A nanobody against a helical face of a monooxygenase

The nanobody covers a mostly helical patch on an antibiotic biosynthesis monooxygenase from the PVC group of bacteria. Lysines lie toward one end and glutamates toward the other, with nonpolar side chains in between. All the structures and outcomes here are computed, and none has been measured at the bench.

Target: MICVIATIEVAAGRRDELLALFRNLVPKVRAEDGCIEYAPLIDAPGGLAAQAPPNENSLVILEKWESLDALKAHLKTIHMAEYFEQAEQLRLSMELRILRPALE

Starting nanobody: QVQLQESGGGLVQPGGSLRLSCAASGSGFRPFIMGWYRQTPGNQRELVATINIDGSTKYADSLKGRFTISRENAENTVYLQMNSLKPEDTAIYYCKYLVLSNDLEYQHYWGQGTQVTVSS

Numbering runs sequentially along each chain, without an antibody scheme. Each mutant is built on, and compared with, the best design so far, the incumbent.

If leucine in place of Phe32 and arginine in place of Leu98 are engineered into the nanobody, the target is predicted to find it a far looser partner. In CDR1, Phe32 lies against the target's Lys76, Ile78 and Ala81, while Leu98 in CDR3 covers its Ala81, Phe84 and Glu85. The mutant cannot be placed reliably, so I can't apportion the blame.

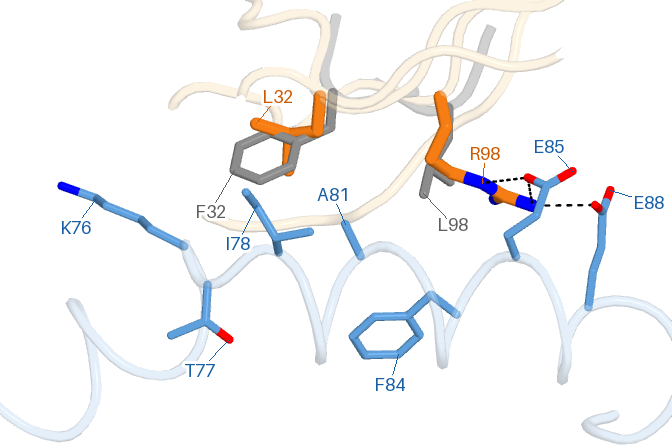
Leucine replacing Phe32 and arginine replacing Leu98 near the target's Ile78, Ala81 and Phe84, with old side chains gray, new ones orange and target residues blue. In every panel, a dashed line is a polar contact in that particular model; the text goes by what most predictions agree on, which may be fewer bonds.

The binder with leucine in place of Asp54 is expected to bind about as avidly as the incumbent. Both versions of this CDR2 residue touch the target's Ile78. Leucine looks the more natural neighbor for isoleucine, but brings no evident gain and is not kept.

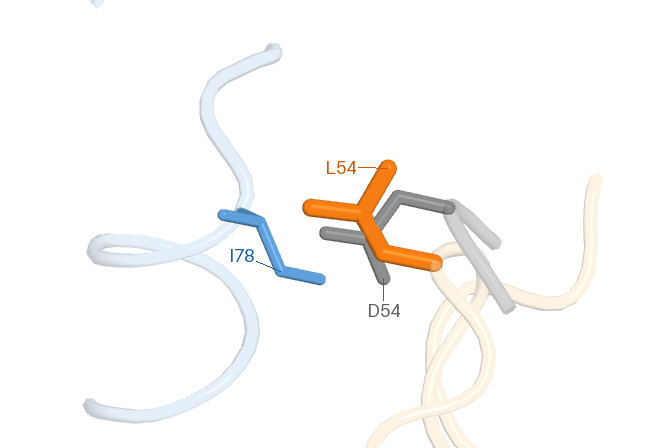
Leucine replacing Asp54 beside the target's Ile78.

Leucines in place of both Ile53 and Asp54 yield a binder predicted to grip about as firmly as the incumbent. Both positions still meet the target's Ile78, which seems indifferent to the branching at binder position 53. The starting design stays.

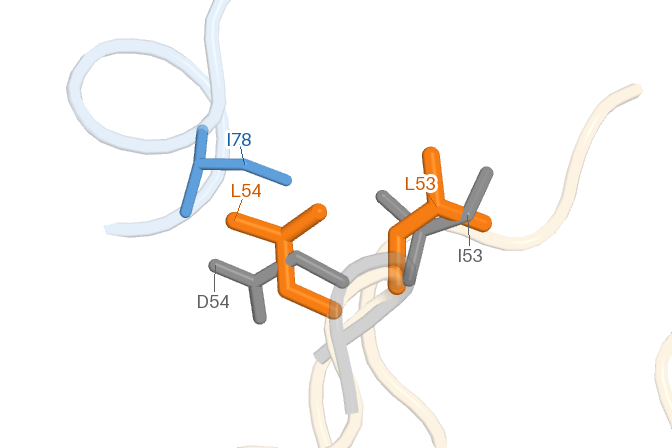
Leucines replacing Ile53 and Asp54 around the target's Ile78.

With tryptophan in place of Ile53 and asparagine in place of Lys96, the target is predicted to find the binder a much looser partner. Ile53 rests on the target's Ile78, and Lys96 in CDR3 forms salt bridges with its Glu85 and Glu88. No dependable arrangement emerges for the mutant; the added bulk, the lost charge or both could be responsible.

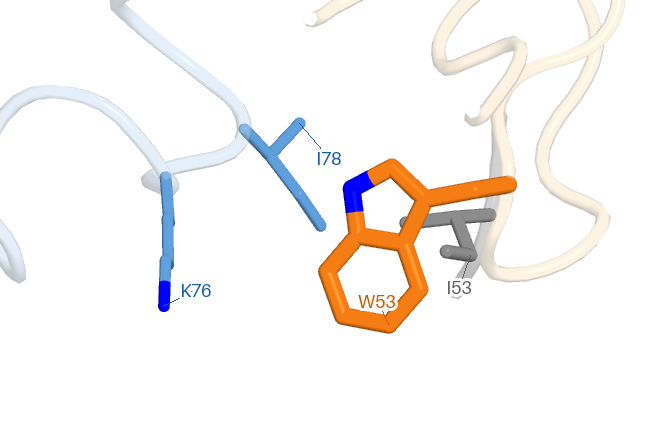
Tryptophan replacing Ile53 near the target's Lys76 and Ile78.

The binder with aspartate in place of Leu104 and phenylalanine in place of Tyr106, both in CDR3, is expected to bind far less avidly. Leu104 spans the target's Lys72, Leu75 and Lys76, whereas aspartate reaches only Lys76, albeit with a salt bridge. Phenylalanine keeps the tyrosine's contacts with target Ala81 and Phe84 but loses Leu75, including a hydrogen bond to its backbone. The binder's Leu98 also leaves target Glu85. The new salt bridge apparently cannot cover these combined losses.

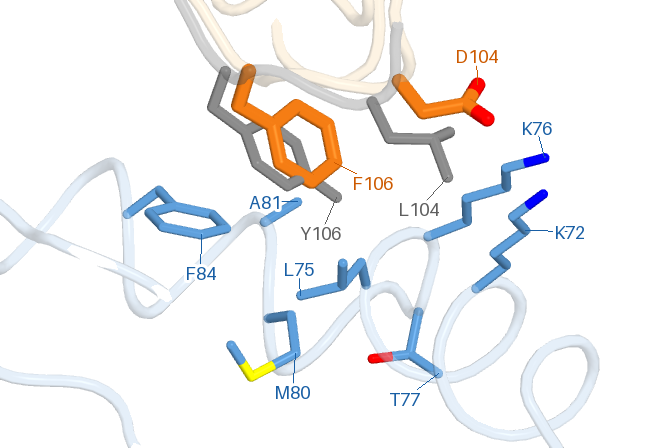
Aspartate replacing Leu104 and phenylalanine replacing Tyr106 beside the target's Leu75, Lys76 and Phe84.

Serine in place of Tyr106 yields a binder predicted to grip far less firmly, and its position on the target becomes uncertain. Serine has a hydroxyl, but presumably lacks both the reach to the target's Leu75 backbone and the ring to cover its Ala81 and Phe84.

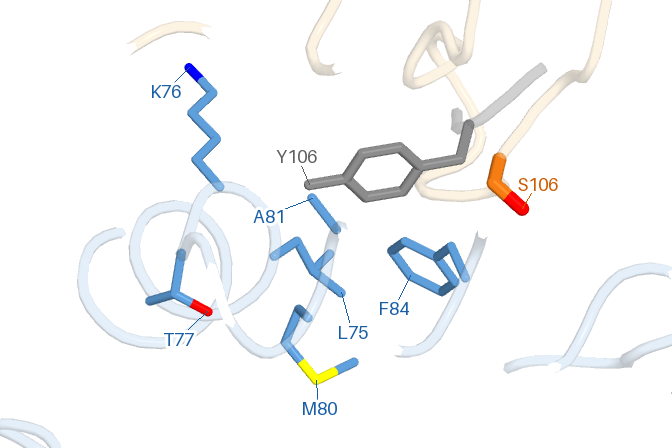
Serine replacing Tyr106 near the target's Leu75, Ala81 and Phe84.

Given tyrosine in place of Leu104, the target is predicted to find the binder an essentially unchanged partner. The ring meets the same target residues, Lys72, Leu75 and Lys76. Lysines have long hydrocarbon stems, and either side chain can probably lie along them. Leucine stays.

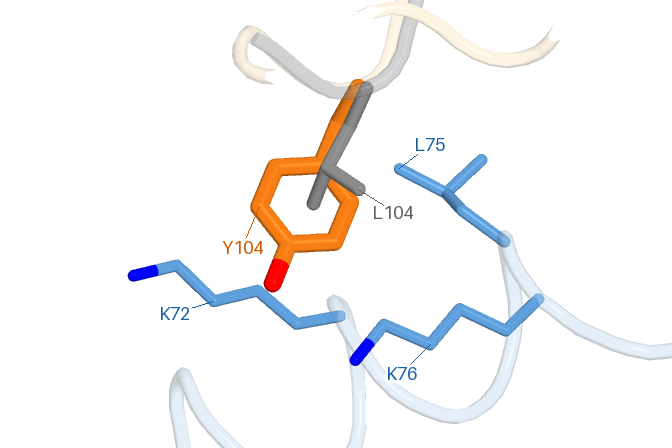
Tyrosine replacing Leu104 against the target's Lys72, Leu75 and Lys76.

The binder with arginine in place of Leu98, this time alone, is expected to bind far less avidly. It has no trustworthy placement, and this mutation would suffice to explain the first mutant's result. Despite the target's nearby Glu85, I infer that a long, charged side chain fits poorly over its Ala81 and Phe84.

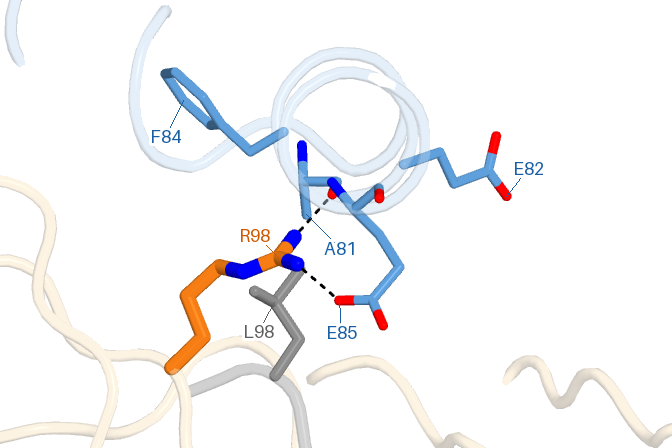
Arginine replacing Leu98 near the target's Ala81, Phe84 and Glu85.

Threonine in place of Ser101 yields a binder predicted to grip more firmly, and this becomes the incumbent. Neither residue makes a lasting contact with the target, so the contacts don't explain it. The branched side chain might steady CDR3, but that is a guess.

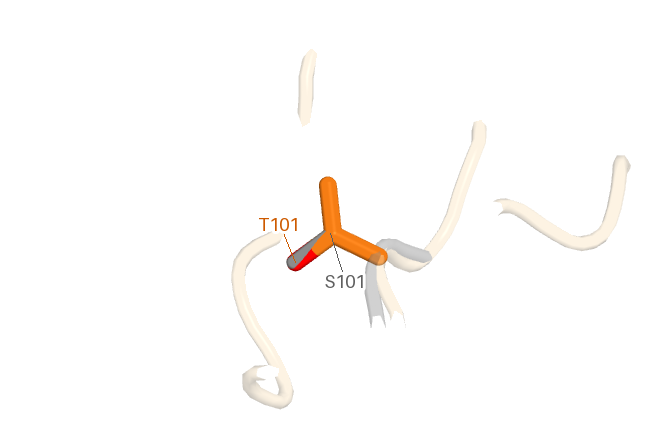
Threonine replacing Ser101, with no target residue close enough to draw.

If leucine in place of Asp54 and glutamate in place of Lys96 are introduced, the target is predicted to find a looser partner. Leucine again touches the target's Ile78. Glutamate gives up the salt bridges to target Glu85 and Glu88 and sets a like charge beside Glu85, which also loses its hydrogen bond from the binder's His108. Since the leucine made little difference earlier, the charge reversal is the likely cause.

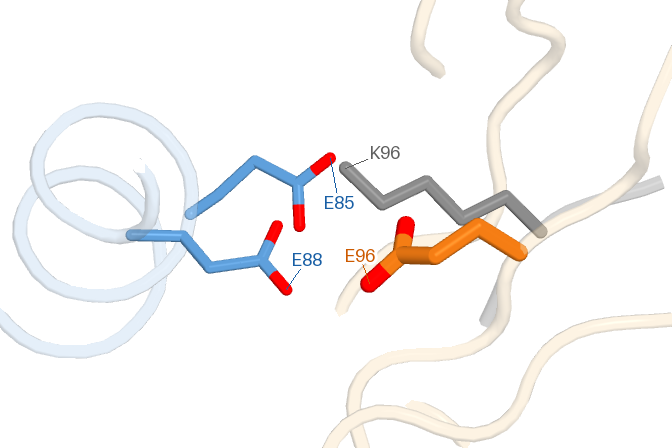
Glutamate replacing Lys96 near the target's Glu85 and Glu88.

The binder with proline in place of Leu98 is expected to bind far less avidly. In this incumbent the leucine touches the target's Ala81 and Glu85; with proline, no convincing complex forms. Being nonpolar is apparently not enough, as proline has little reach and may distort the backbone.

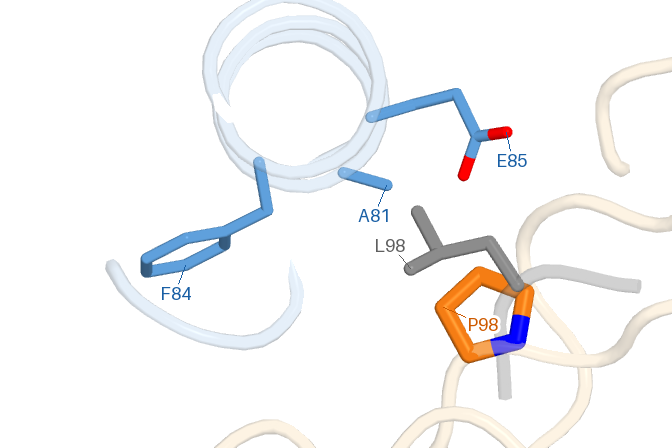
Proline replacing Leu98 near the target's Ala81, Phe84 and Glu85.

Glycine in place of Asp54 with phenylalanine in place of His108 yields a binder predicted to grip more firmly, and both are carried forward. Glycine only grazes the target's Ile78. In CDR3, histidine had hydrogen-bonded to target Glu85 and touched Glu88; phenylalanine lies against both. The binder's Leu98 regains target Phe84, while its framework Tyr37 loses a hydrogen bond and its Lys96 a salt bridge, both to Glu85. Nonpolar packing may outweigh those polar links, but neither mutation can take the credit alone.

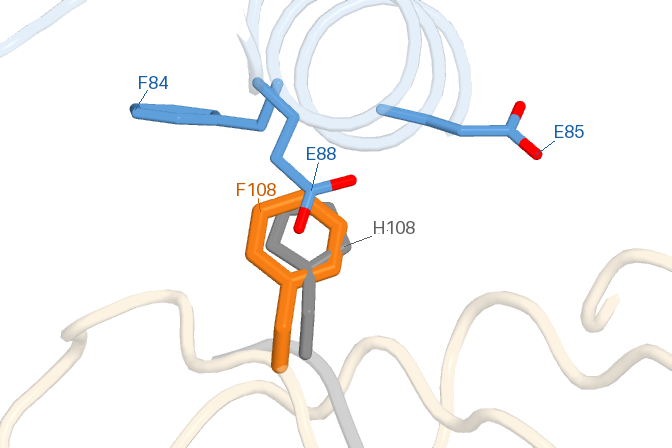
Phenylalanine replacing His108 beside the target's Phe84, Glu85 and Glu88.

With lysine in place of Leu98, the target is predicted to find the binder a far looser partner. The leucine's seat on target Ala81, Phe84 and Glu85 gives way to no well-defined arrangement. As with arginine, burying a charge here probably costs more than the neighboring glutamates repay.

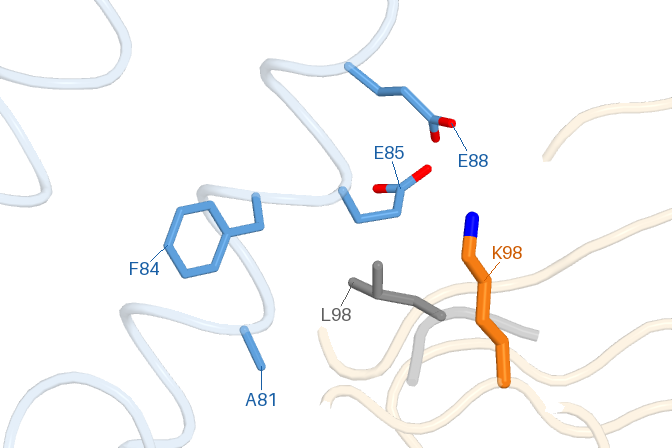
Lysine replacing Leu98 near the target's Ala81, Phe84, Glu85 and Glu88.

The binder with phenylalanine in place of Leu100, in CDR3, is expected to bind far less avidly. Leucine touches the target's Lys76, and the ring adds Leu75. However, the binder's Leu104 loses both of those residues, and its Leu98 loses target Phe84. The larger side chain seems to win its contact by displacing its neighbors.

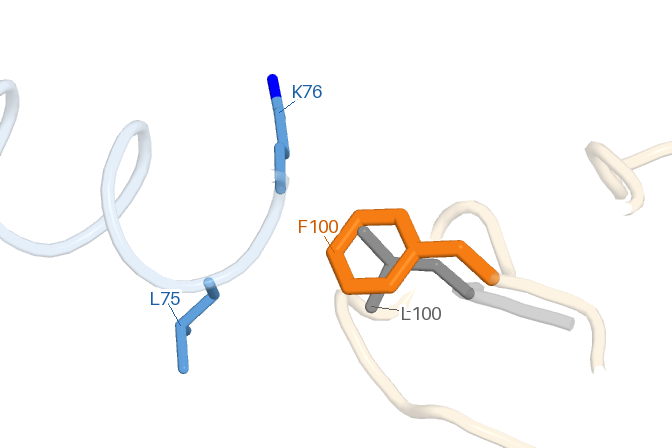
Phenylalanine replacing Leu100 against the target's Leu75 and Lys76.

Threonine in place of Ile33 yields a binder predicted to grip less firmly. This CDR1 isoleucine spans the target's Ala81, Glu82 and Glu85. Threonine keeps only Glu85, adding a hydrogen bond to it, and the binder's Leu98 slips off target Phe84. The broader nonpolar cover appears to be worth more than the bond.

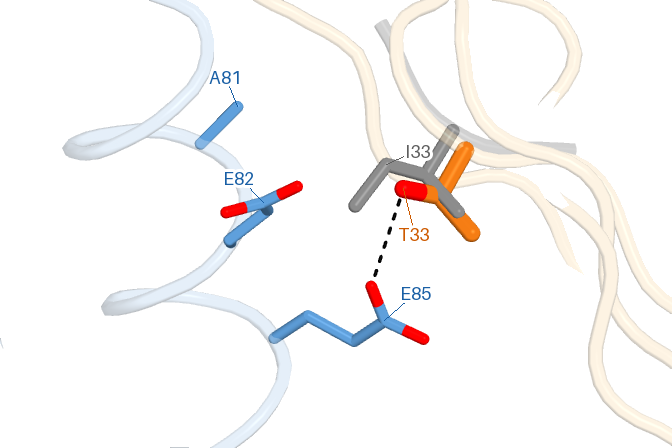
Threonine replacing Ile33 beside the target's Ala81, Glu82 and Glu85.

If arginine is engineered in place of Phe108, the target is predicted to find a looser partner. Arginine forms a salt bridge with target Glu88 and a hydrogen bond to the Phe84 backbone, and the binder's Lys96 recovers its bridge to Glu85. But the ring's contact with Glu85 goes, and the binder's Leu98 and Tyr106 stop resting against target Phe84 and Leu75, respectively. Again, polar gains seem not to repay lost packing.

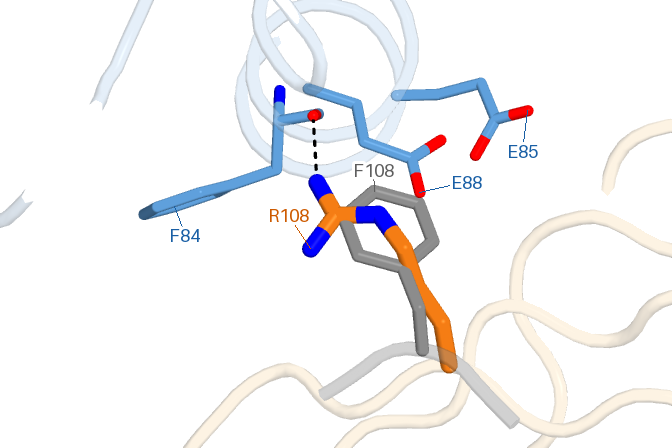
Arginine replacing Phe108 near the target's Phe84, Glu85 and Glu88.

The binder with methionine in place of Phe32 is expected to bind more avidly, and takes over as incumbent. Phenylalanine here touches the target's Lys76 and Ala81, methionine only Ala81. The binder's Tyr106 also stops leaning on target Leu75, though it keeps the backbone hydrogen bond. A flexible side chain may settle more easily, but the contacts don't account for the gain.

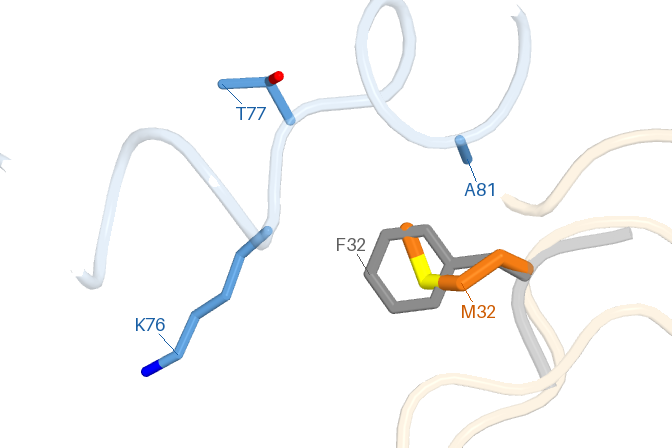
Methionine replacing Phe32 near the target's Lys76, Thr77 and Ala81.

Phenylalanine in place of Leu98 with methionine in place of Leu100 yields a binder predicted to grip far less firmly. Each retains its target neighbors: Ala81, Phe84 and Glu85 for the former, Lys76 for the latter. Yet the binder's Ile33 loses target Ala81, and its Lys96 loses the salt bridge to Glu88. I suspect crowding, though the two mutations cannot be separated.

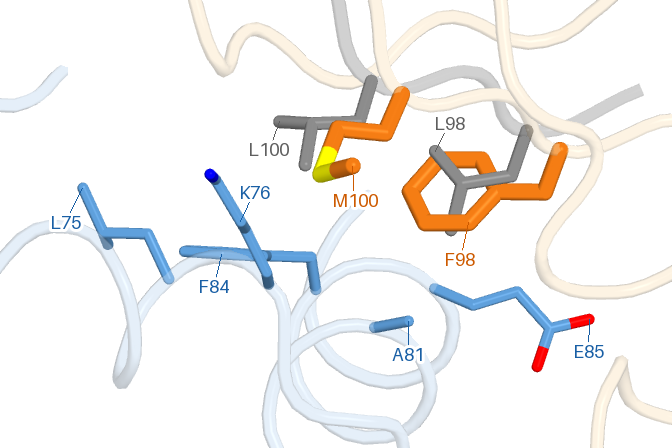
Phenylalanine replacing Leu98 and methionine replacing Leu100 near the target's Lys76, Ala81 and Phe84.

The best design overall therefore carries Met32, Gly54, Thr101 and Phe108. It is predicted to bind far better than the starting nanobody, with a confidently modelled interface.

Final nanobody: QVQLQESGGGLVQPGGSLRLSCAASGSGFRPMIMGWYRQTPGNQRELVATINIGGSTKYADSLKGRFTISRENAENTVYLQMNSLKPEDTAIYYCKYLVLTNDLEYQFYWGQGTQVTVSS

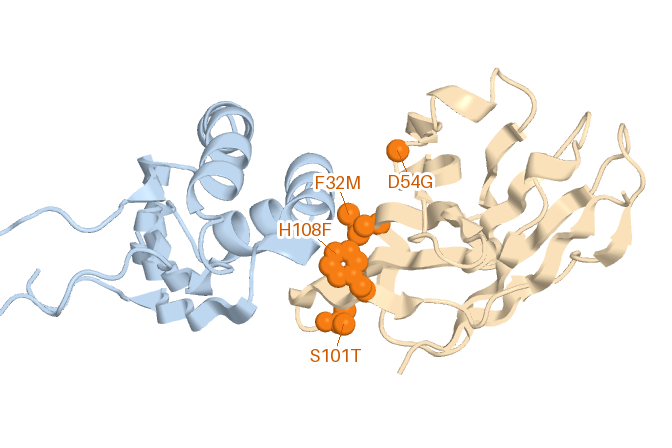
The final complex, with the target pale blue, the binder pale orange and side chains that differ from the start as orange spheres.

The predictions favor closely fitted nonpolar cover over the target's Ala81, Phe84 and Glu85. That means leucine at binder position 98, isoleucine at 33, methionine rather than phenylalanine at 32, and phenylalanine rather than arginine at 108. Toward the target's lysines, they favor leucine at binder position 100, leucine or tyrosine at 104, and Tyr106 with its hydrogen bond to the target's Leu75 backbone. The binder's Lys96 pairs with target Glu88, and its Asn52, never varied, hydrogen-bonds to Glu82. Beside the target's Ile78, binder position 53 accepts isoleucine or leucine and 54 is permissive, while threonine is preferred at 101 without a steady contact.

What the predictions disfavor in the binder is a positive charge or proline at 98, a ring at 100, a small side chain at 106 and probably an acid at 96. For all the charge on this surface, they argue against giving up packing to gain a salt bridge or hydrogen bond.